User: The target is the bacterial molecular chaperone DnaJ, possibly a single domain of it: MSEAKIAQFLALKEAHPQSEMPRWTLATTYAELGRHDEAIAEFQALISMKPDYCVAYLHMGSSLLEADRPEDAIEVLEQARQLAIDQSHTAPRQEAEMLLEQAREELE

The starting nanobody, numbered sequentially along its chain, is: DVQLVESGGGLVQPGGSLRLSCAASESISRLIVMAWYRQGPGEQRELVAVIVSTSNTNYADSVKGRFTISRDNAKNMVYLLMSNLRPEDTAVYYCNRGSLGPWGQGTQVTVSS

Predicted structure:
């Protein structure tokens, strides 16, 4: 079931390399499956396509924490927090702040 | 805390080339997003090119195929190779870590006018 979904969206990504939707679906599916390195790669591509995409930074930060990379997560989550402030997105801001606290605790 | 200093600008004729450099005061290996912006006279600062990690790049439509962003983490440098320059590329160019401040003084690029 998940493998068929991944195969479908890999094909859509290849056919439509400028489309955000296949990459977003792959990224979130990989993250749900615990395949965080693959999720991170897709989130990186999304950020390059839309550098002000607050939610992409937030999800990339979450995957970085799950992959035991808290220092990288802090860099990305600081970007997510600032974008959420600039764009007046209360819920993503609160989540970024919670994840930043978690990341800093992991470095202690 | 990381200071970024732009250089390599100058006066160039249309069709010419320049390479801009961005020197960092500290390691940039953990700075996942690096970007070049530009600001023309009386205009808002606009994104020109972005590099995410080592390989994910994107460009403003107006510069695609003419500009190339790259980074050298070992030298703490980010570059913008500009080719086939046009008068409308005239601007002050800034290097930054995504949209986060602080902004440097930039480097002026003037294409024959």
């Amino acid at each position: 079931m998940s493998e068929a979904k991944i195969a479908q969206f890999l094909a859509l990504k290849e056919a439509h390399p400028q489309s955000e939707m296949p990459r977003w679906t792959l990224a979130t599916t990989y993250a749900e499956l615990g395949r965080h390195d693959e999720a991170i790669a897709e989130f990186q591509a999304l950020i390059s396509m839309k550098p002000d995409y607050c939610v992409a930074y937030l999800h990339m930060g979450s995957s970085l924490l799950e992959a035991d990379r808290p220092e990288d997560a802090i860099e990305v989550l600081e970007q997510a927090r600032q974008l959420a402030i600039d764009q007046s997105h209360t819920a993503p801001r609160q989540e970024a702040e919670m994840l930043l606290e978690q990341a800093r605790e992991e470095l202690e | 805390d990381v200071q970024l200093v732009e250089s390599g600008g100058g006066l160039v004729q249309p069709g010419g080339s320049l390479r801009l450099s961005c020197a960092a005061s500290e390691s940039i290996s953990r700075l996942i997003v690096m970007a070049w912006y530009r600001q023309g006279p009386g205009e808002q600062r606009e994104l020109v090119a972005v590099i995410v990690s080592t390989s994910n790049t994107n460009y403003a439509d107006s510069v695609k195929g003419r500009f190339t962003i790259s980074r050298d983490n070992a030298k703490n440098m980010v570059y913008l190779l500009m080719s086939n320059l046009r008068p409308e590329d005239t601007a002050v160019y800034y290097c930054n870590r995504g949209s986060l401040g602080p902004w440097g003084q930039g480097t002026q690029v003037t294409v024959s006018s």

Reply: Every structure and outcome here reflects a computational prediction of the interface, with nothing measured in a laboratory.

User: In the binder's CDR2, Asn56 rests against the target's Gln44. How would N56T change engagement with the target?

Reply: It weakens predicted engagement, so the starting design remains the incumbent. The variant has no reliable placement on the target. Threonine is shorter and branches close to the backbone, which may suit this setting less well.

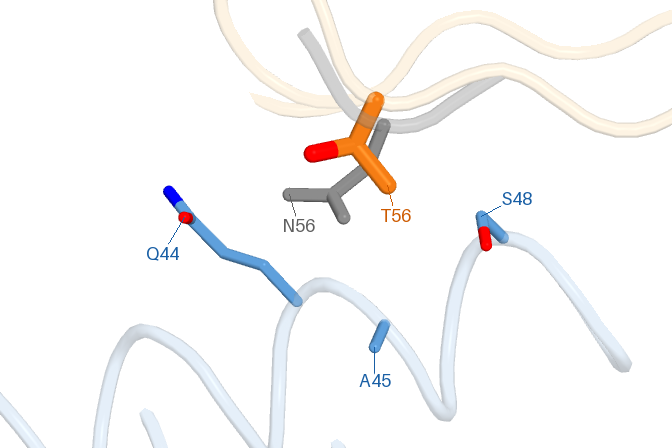
N56T beside the target's Gln44, Ala45 and Ser48, with the old side chain gray, the new one orange and target residues blue. Only one of the repeated predictions is pictured each time, with dashes for its possible hydrogen bonds; some don't hold up in repeat predictions, and the text doesn't count them.

User: The binder's Val52 lies against the target's Gln44, Ile47 and Ser48. Thr57 grazes target Ser48, while CDR3's Gly98 and Ser99 brush target Gln79, Ser99 also reaching Leu83. Would V52S, T57S, G98D and S99F make a stronger or weaker candidate?

Reply: Much weaker, the predictions suggest, with no dependable binding geometry. Serine may remove useful nonpolar contact at position 52, though any of these mutations could contribute.

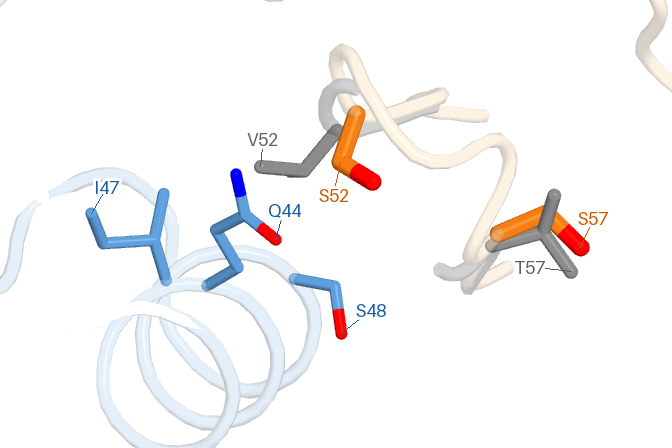
V52S and T57S, overlaid on the incumbent's pose, near the target's Gln44, Ile47 and Ser48.

User: In CDR1, Arg30 forms salt bridges with the target's Glu71 and Asp72, and Ile32 meets target Met60 and Val76. In CDR3, Arg97 pairs with target Glu75 and hydrogen-bonds through its backbone to Gln79, while Leu100 touches target Gln79 and Gln82. Summarise the binding consequence of R30V, I32P, R97A and L100S.

Reply: Greatly reduced predicted binding, and the placement becomes uncertain. Removing both arginines plausibly leaves the acidic patch without partners, but proline could also distort CDR1.

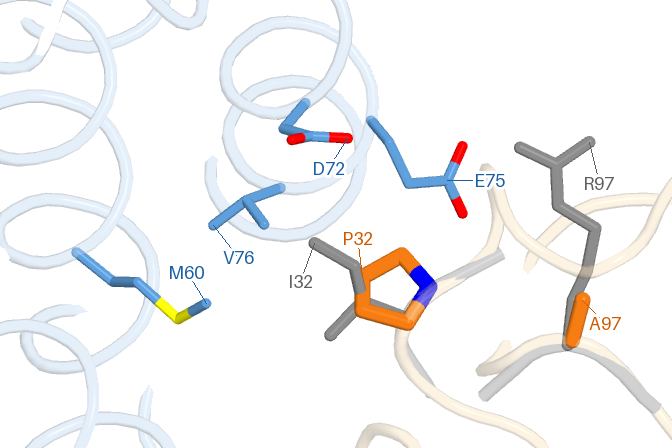
I32P and R97A, overlaid on the incumbent's pose, with the target's Met60, Asp72, Glu75 and Val76.

User: CDR2's Val50 sits against the target's Ser48 and Pro51, and Thr57 only skims that serine. How would V50I with T57D change engagement?

Reply: Modelled engagement weakens, and no trustworthy arrangement emerges. Isoleucine might crowd a close fit, or aspartate might be unwelcome near an acidic target. The trial cannot separate these possibilities.

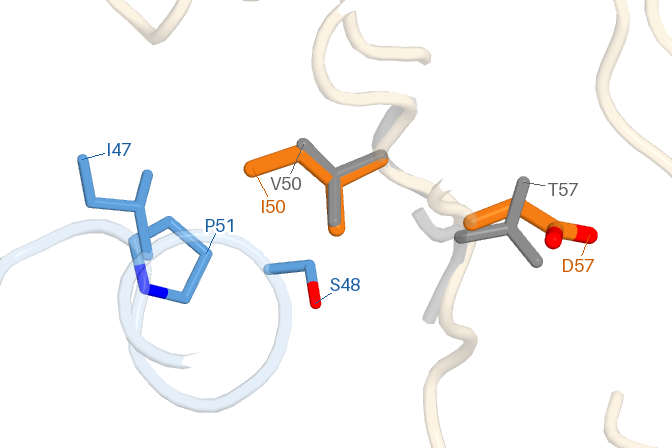
V50I and T57D, overlaid on the incumbent's pose, beside the target's Ile47, Ser48 and Pro51.

User: The binder's Ser99 makes only glancing contact with the target's Gln79 and Leu83. Would S99R be a stronger or weaker candidate?

Reply: Stronger, by prediction, and it becomes the incumbent. Arg99 hydrogen-bonds to target Gln79 and lies along Gln79 and Gln82, although the binder's Leu100 loses its contact with Gln82. Arginine's long, polar-tipped side chain probably reaches across helix surface that serine cannot cover.

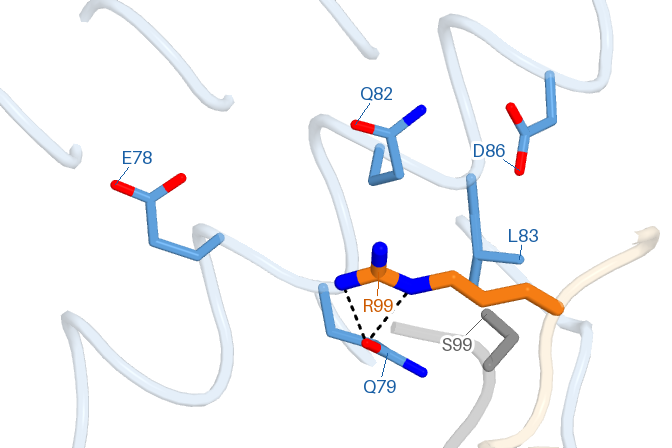
S99R among the target's Glu78, Gln79, Gln82, Leu83 and Asp86.

User: In this incumbent, Asn56 just brushes the target's Gln44, Ala45 and Ser48, and Gly98 skims target Pro51, Asp52, Gln79 and Leu83. Summarise the binding consequence of N56T with G98V.

Reply: Greatly enhanced predicted binding, so both mutations join the incumbent. Thr56 settles against target Gln44. Val98 contacts target Pro51 and Asp52, and its backbone hydrogen-bonds to Gln79. The binder's Val33 now touches Gln79 too, while Arg99 loses its hydrogen bond there.

Valine plausibly fills space that glycine leaves empty. N56T alone fares worse in the starting design, which points toward G98V, but threonine could behave differently in this background.

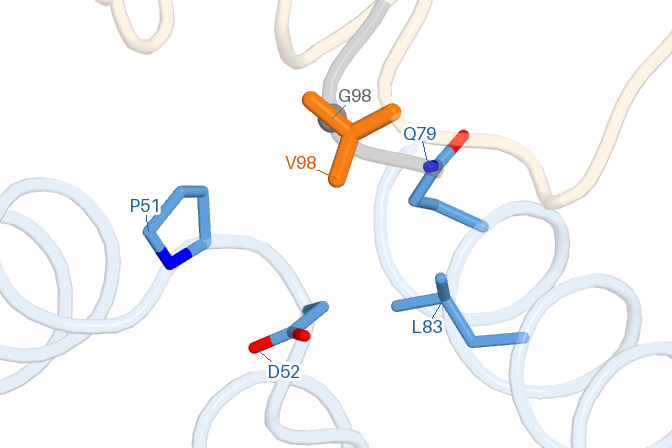
G98V with the target's Pro51, Asp52, Gln79 and Leu83.

User: The binder's Ser29 grazes target Glu75, and Val52 retains its contacts. Asn58 touches target Ser48 and hydrogen-bonds to its backbone. Leu100 now rests on target Asp86, with a hydrogen bond from its own backbone. How would S29G, V52L, N58D and L100V change engagement?

Reply: They sharply weaken predicted engagement, leaving the complex poorly defined. Aspartate lacks asparagine's side-chain hydrogen-bond donor, and leucine may fit badly at position 52, but neither effect is isolated.

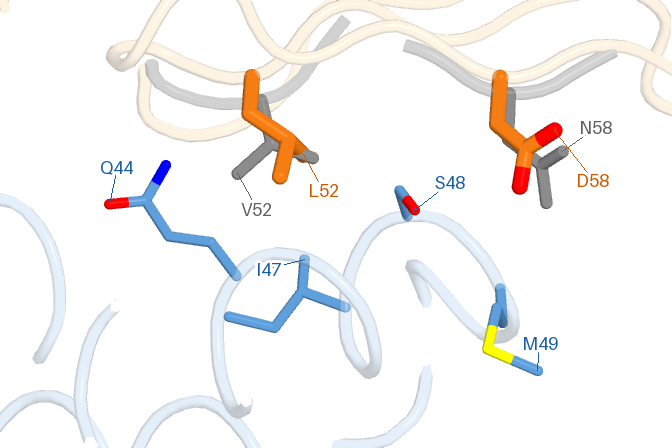
N58D and V52L, overlaid on the incumbent's pose, near the target's Gln44, Ile47, Ser48 and Met49.

User: Within CDR1, Ser29 skims the target's Glu75, Ile32 contacts target Tyr57, Val76 and Gln79, and Leu31 and Met34 have no consistent target partner. Would S29K, L31V, I32V and M34L give a stronger or weaker candidate?

Reply: Stronger, it seems from the modelling, and all four carry forward. Val32 keeps isoleucine's partners, Val31 brushes target Glu75, and neither Lys29 nor Leu34 makes lasting contact. The binder's Arg97 regains its salt bridge to Glu75, and Arg99 its hydrogen bond to Gln79. The benefit may be indirect, through loop shape or added positive charge, with no single mutation clearly responsible.

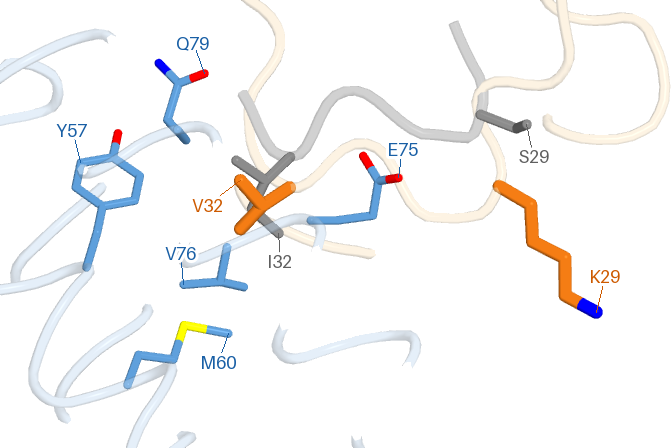
I32V and S29K with the target's Tyr57, Met60, Glu75, Val76 and Gln79.

User: The binder's Asn58 bonds to the backbone of target Ser48, while Arg99 bonds to target Gln79 and leans on Gln82. Summarise the binding consequence of N58S with R99L.

Reply: Greatly reduced binding is predicted, without a convincing docked arrangement. Serine may be too short to replace asparagine, and leucine's side chain cannot hydrogen-bond, so either loss could matter.

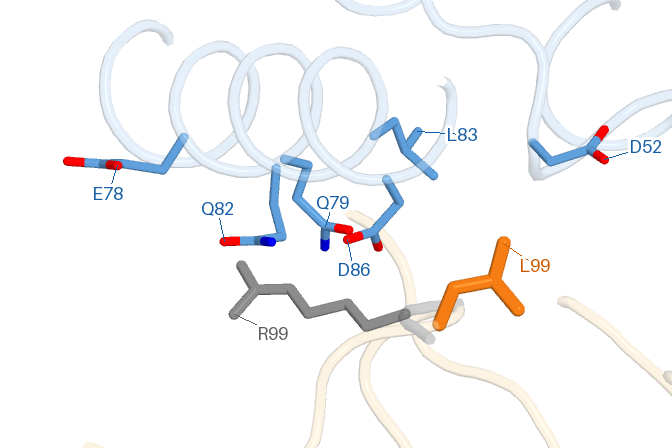
R99L near the target's Asp52, Glu78, Gln79, Gln82, Leu83 and Asp86.

User: The binder's Arg30 now pairs with target Asp72 and lies against Glu75, and Leu100 holds target Asp86. How would R30Y with L100V change engagement?

Reply: Computed engagement weakens. Tyr30 keeps the Glu75 contact but cannot form the Asp72 salt bridge, while Val100 preserves leucine's interactions. The binder's Arg99 trades its bond to target Gln79 for one to Gln82 and a salt bridge with Asp86. Binder Arg97 loses its Glu75 pairing, and Val52 its Gln44 contact. Poorer charge matching around the acidic patch is a plausible cause.

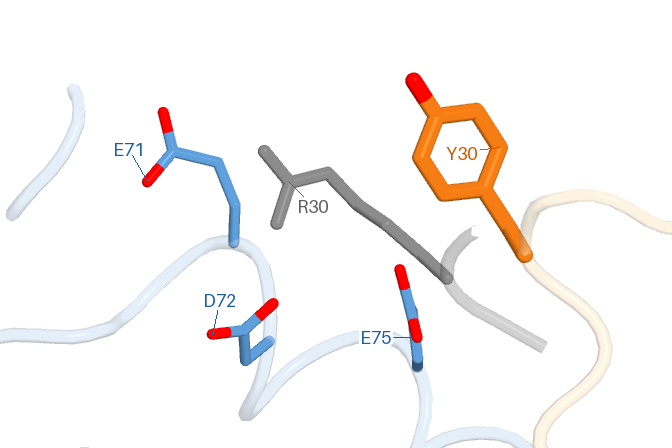
R30Y beside the target's Glu71, Asp72 and Glu75.

User: Take the binder's Arg30 again, paired with target Asp72, and Val52, against target Gln44, Ile47 and Ser48. Would R30M with V52S be a stronger or weaker candidate?

Reply: Far weaker in the predictions, with no settled position on the target. Methionine offers length without charge, and serine offers little nonpolar surface. Both could undermine separate parts of the interface.

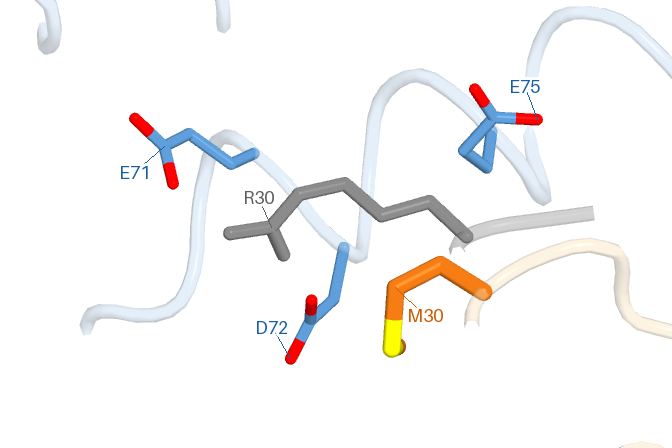
R30M beside the target's Glu71, Asp72 and Glu75.

User: The binder's Thr56 touches target Gln44, and Leu100 meets target Asp86 through packing and a backbone hydrogen bond. Summarise the binding consequence of T56D with L100I.

Reply: Much reduced predicted binding, with the docking left uncertain. Aspartate brings negative charge toward an acidic protein, and isoleucine's branching could disturb CDR3. Valine preserves the contacts at position 100, making aspartate the likelier suspect, though that is unproven.

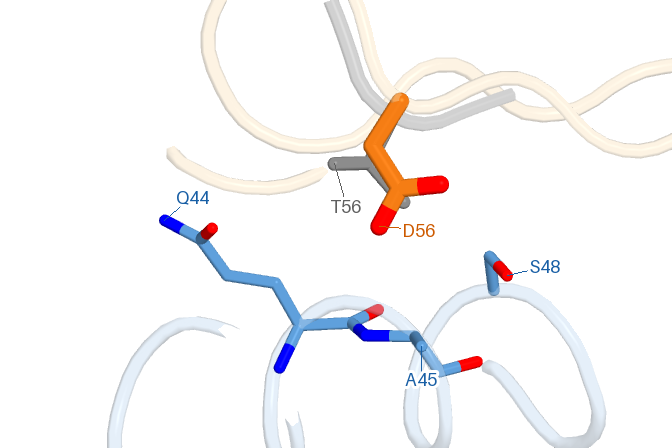
T56D, overlaid on the incumbent's pose, near the target's Gln44, Ala45 and Ser48.

User: With the binder's Thr56 against target Gln44 and Arg99 against target Gln79 and Gln82, how would T56I and R99H change engagement?

Reply: They weaken modelled engagement substantially. Ile56 still meets Gln44, but His99 only grazes target Gln82 and Asp86, and the Gln79 hydrogen bond disappears. Histidine's shorter, mostly neutral side chain seems a poor substitute, although isoleucine may contribute.

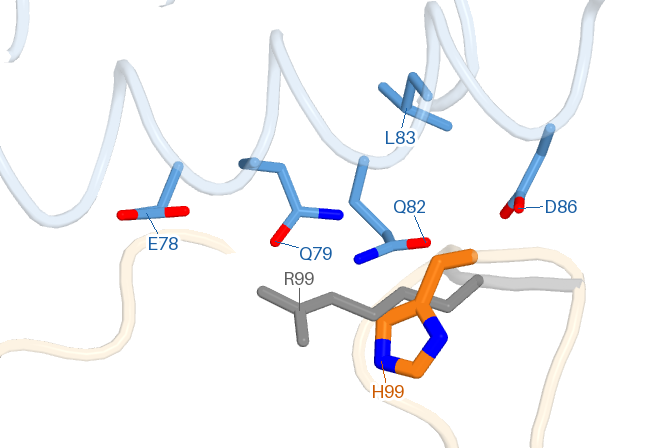
R99H among the target's Glu78, Gln79, Gln82, Leu83 and Asp86.

User: CDR2's Ser53 hydrogen-bonds to the target's Gln44. Would S53G be a stronger or weaker candidate?

Reply: Neither; it seems about equivalent in the predictions, and the incumbent keeps serine. Gly53 loses the bond and makes only faint contact with Gln44. That bond apparently adds little, perhaps because water can satisfy the same groups.

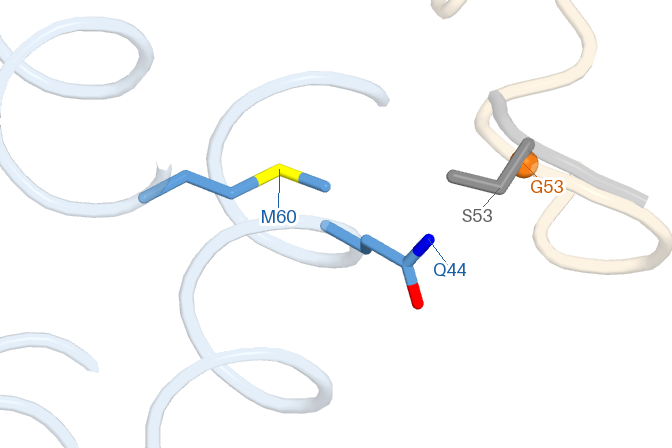
S53G with the target's Gln44 and Met60.

User: The binder's Val52 nestles against target Gln44, Ile47 and Ser48, and Leu100 against target Asp86. Summarise the binding consequence of V52I with L100N.

Reply: Predicted binding is greatly reduced, and no credible placement remains. Even one extra carbon might crowd position 52, while asparagine gives up leucine's nonpolar surface. Their shares cannot be separated.

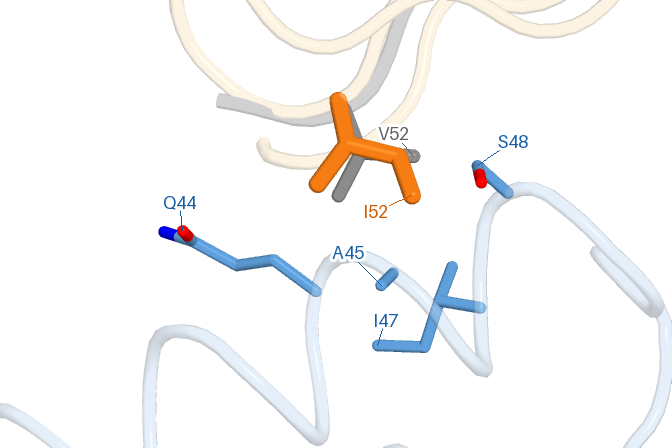
V52I, overlaid on the incumbent's pose, beside the target's Gln44, Ala45, Ile47 and Ser48.

User: The binder's Val50 and Asn58 both touch target Ser48, with Val50 also on Pro51. Arg97 pairs with target Glu75, Val98 meets target Pro51 and Asp52, and both of their backbones bond to target Gln79. How would V50W, N58S, R97N and V98N change engagement?

Reply: They severely weaken predicted engagement, and the orientation is unresolved. Tryptophan may be too bulky, while the other mutations put a hydrogen bond, a salt bridge and nonpolar contact at risk together.

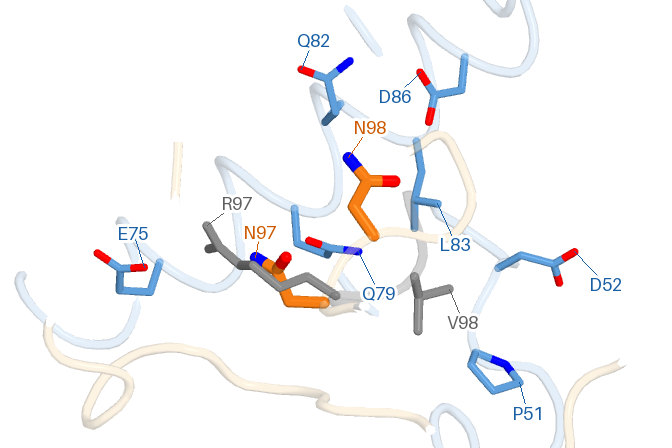
V98N and R97N, overlaid on the incumbent's pose, with the target's Pro51, Asp52, Glu75, Gln79, Gln82, Leu83 and Asp86.

User: CDR1's Val33 contacts the target's Tyr57 and Gln79, and Thr56 contacts target Gln44. Would V33F with T56N be a stronger or weaker candidate?

Reply: Much weaker, the modelling suggests, with no well-supported complex. Earlier incumbents accommodate Asn56, so crowding by the phenylalanine ring is the more likely explanation, though it is not tested alone.

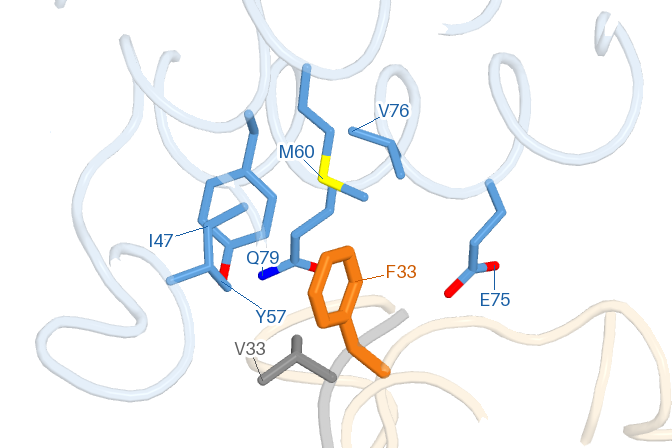
V33F among the target's Ile47, Tyr57, Met60, Glu75, Val76 and Gln79.

User: The binder's Thr56 rests on target Gln44, and Thr57 lightly brushes target Ser48. Summarise the binding consequence of T56S with T57Q.

Reply: Reduced predicted binding. Ser56 and Gln57 keep those same contacts, but the binder's Arg97 loses its salt bridge with target Glu75. The local contacts do not explain that distant change.

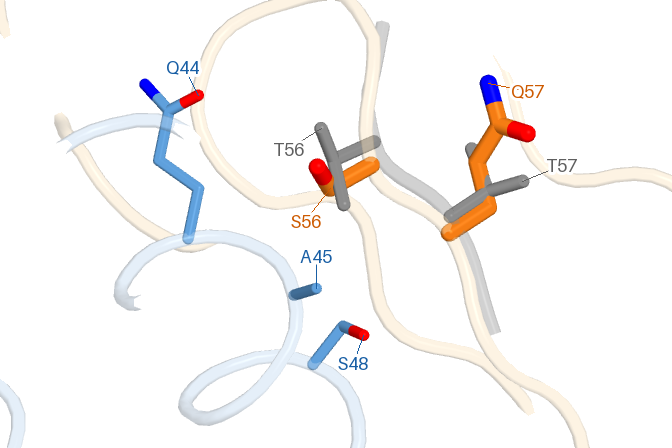
T56S and T57Q near the target's Gln44, Ala45 and Ser48.

User: Which design is best overall?

Reply: The incumbent carrying S29K, L31V, I32V, M34L, N56T, G98V and S99R is predicted to be far better than the start, with a confidently modelled interface. Its sequence is: DVQLVESGGGLVQPGGSLRLSCAASESIKRVVVLAWYRQGPGEQRELVAVIVSTSTTNYADSVKGRFTISRDNAKNMVYLLMSNLRPEDTAVYYCNRVRLGPWGQGTQVTVSS

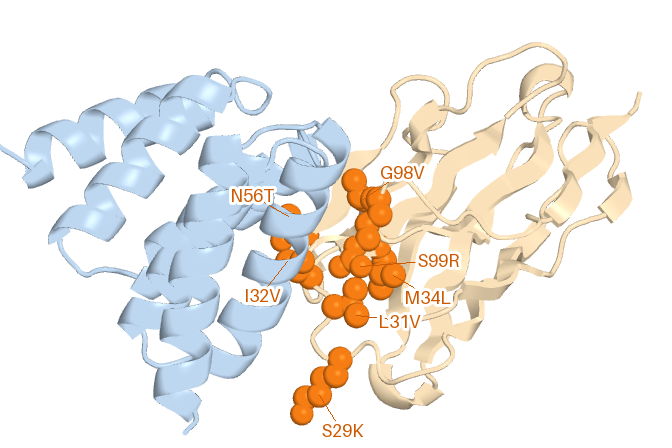
The final complex, with the target pale blue, the binder pale orange and side chains that differ from the start shown as orange spheres.

User: What does this target want from a binder?

Reply: The predictions favor compact nonpolar side chains flanked by long, positive ones. Binder Val32 and Val33 cover target Tyr57 and Gln79. Val50, Val52 and framework Leu47 cover the stretch from target Gln44 to Pro51, and Val98 fits against target Pro51 and Asp52.

Arginine is favored at binder positions 30 and 97, opposite target Asp72 and Glu75, and most directly at 99, along target Gln79 and Gln82. Binder Asn58 bonds to the backbone of target Ser48, Thr56 meets target Gln44, and Leu100 holds target Asp86, while Ser53's hydrogen bond appears dispensable.

The predictions discourage replacing those arginines, enlarging the valines at 33, 50 and 52, putting polar residues at 52 or 98, and adding aspartate at 56 to 58. These cautions come from combined mutations, so each is less certain than the overall pattern.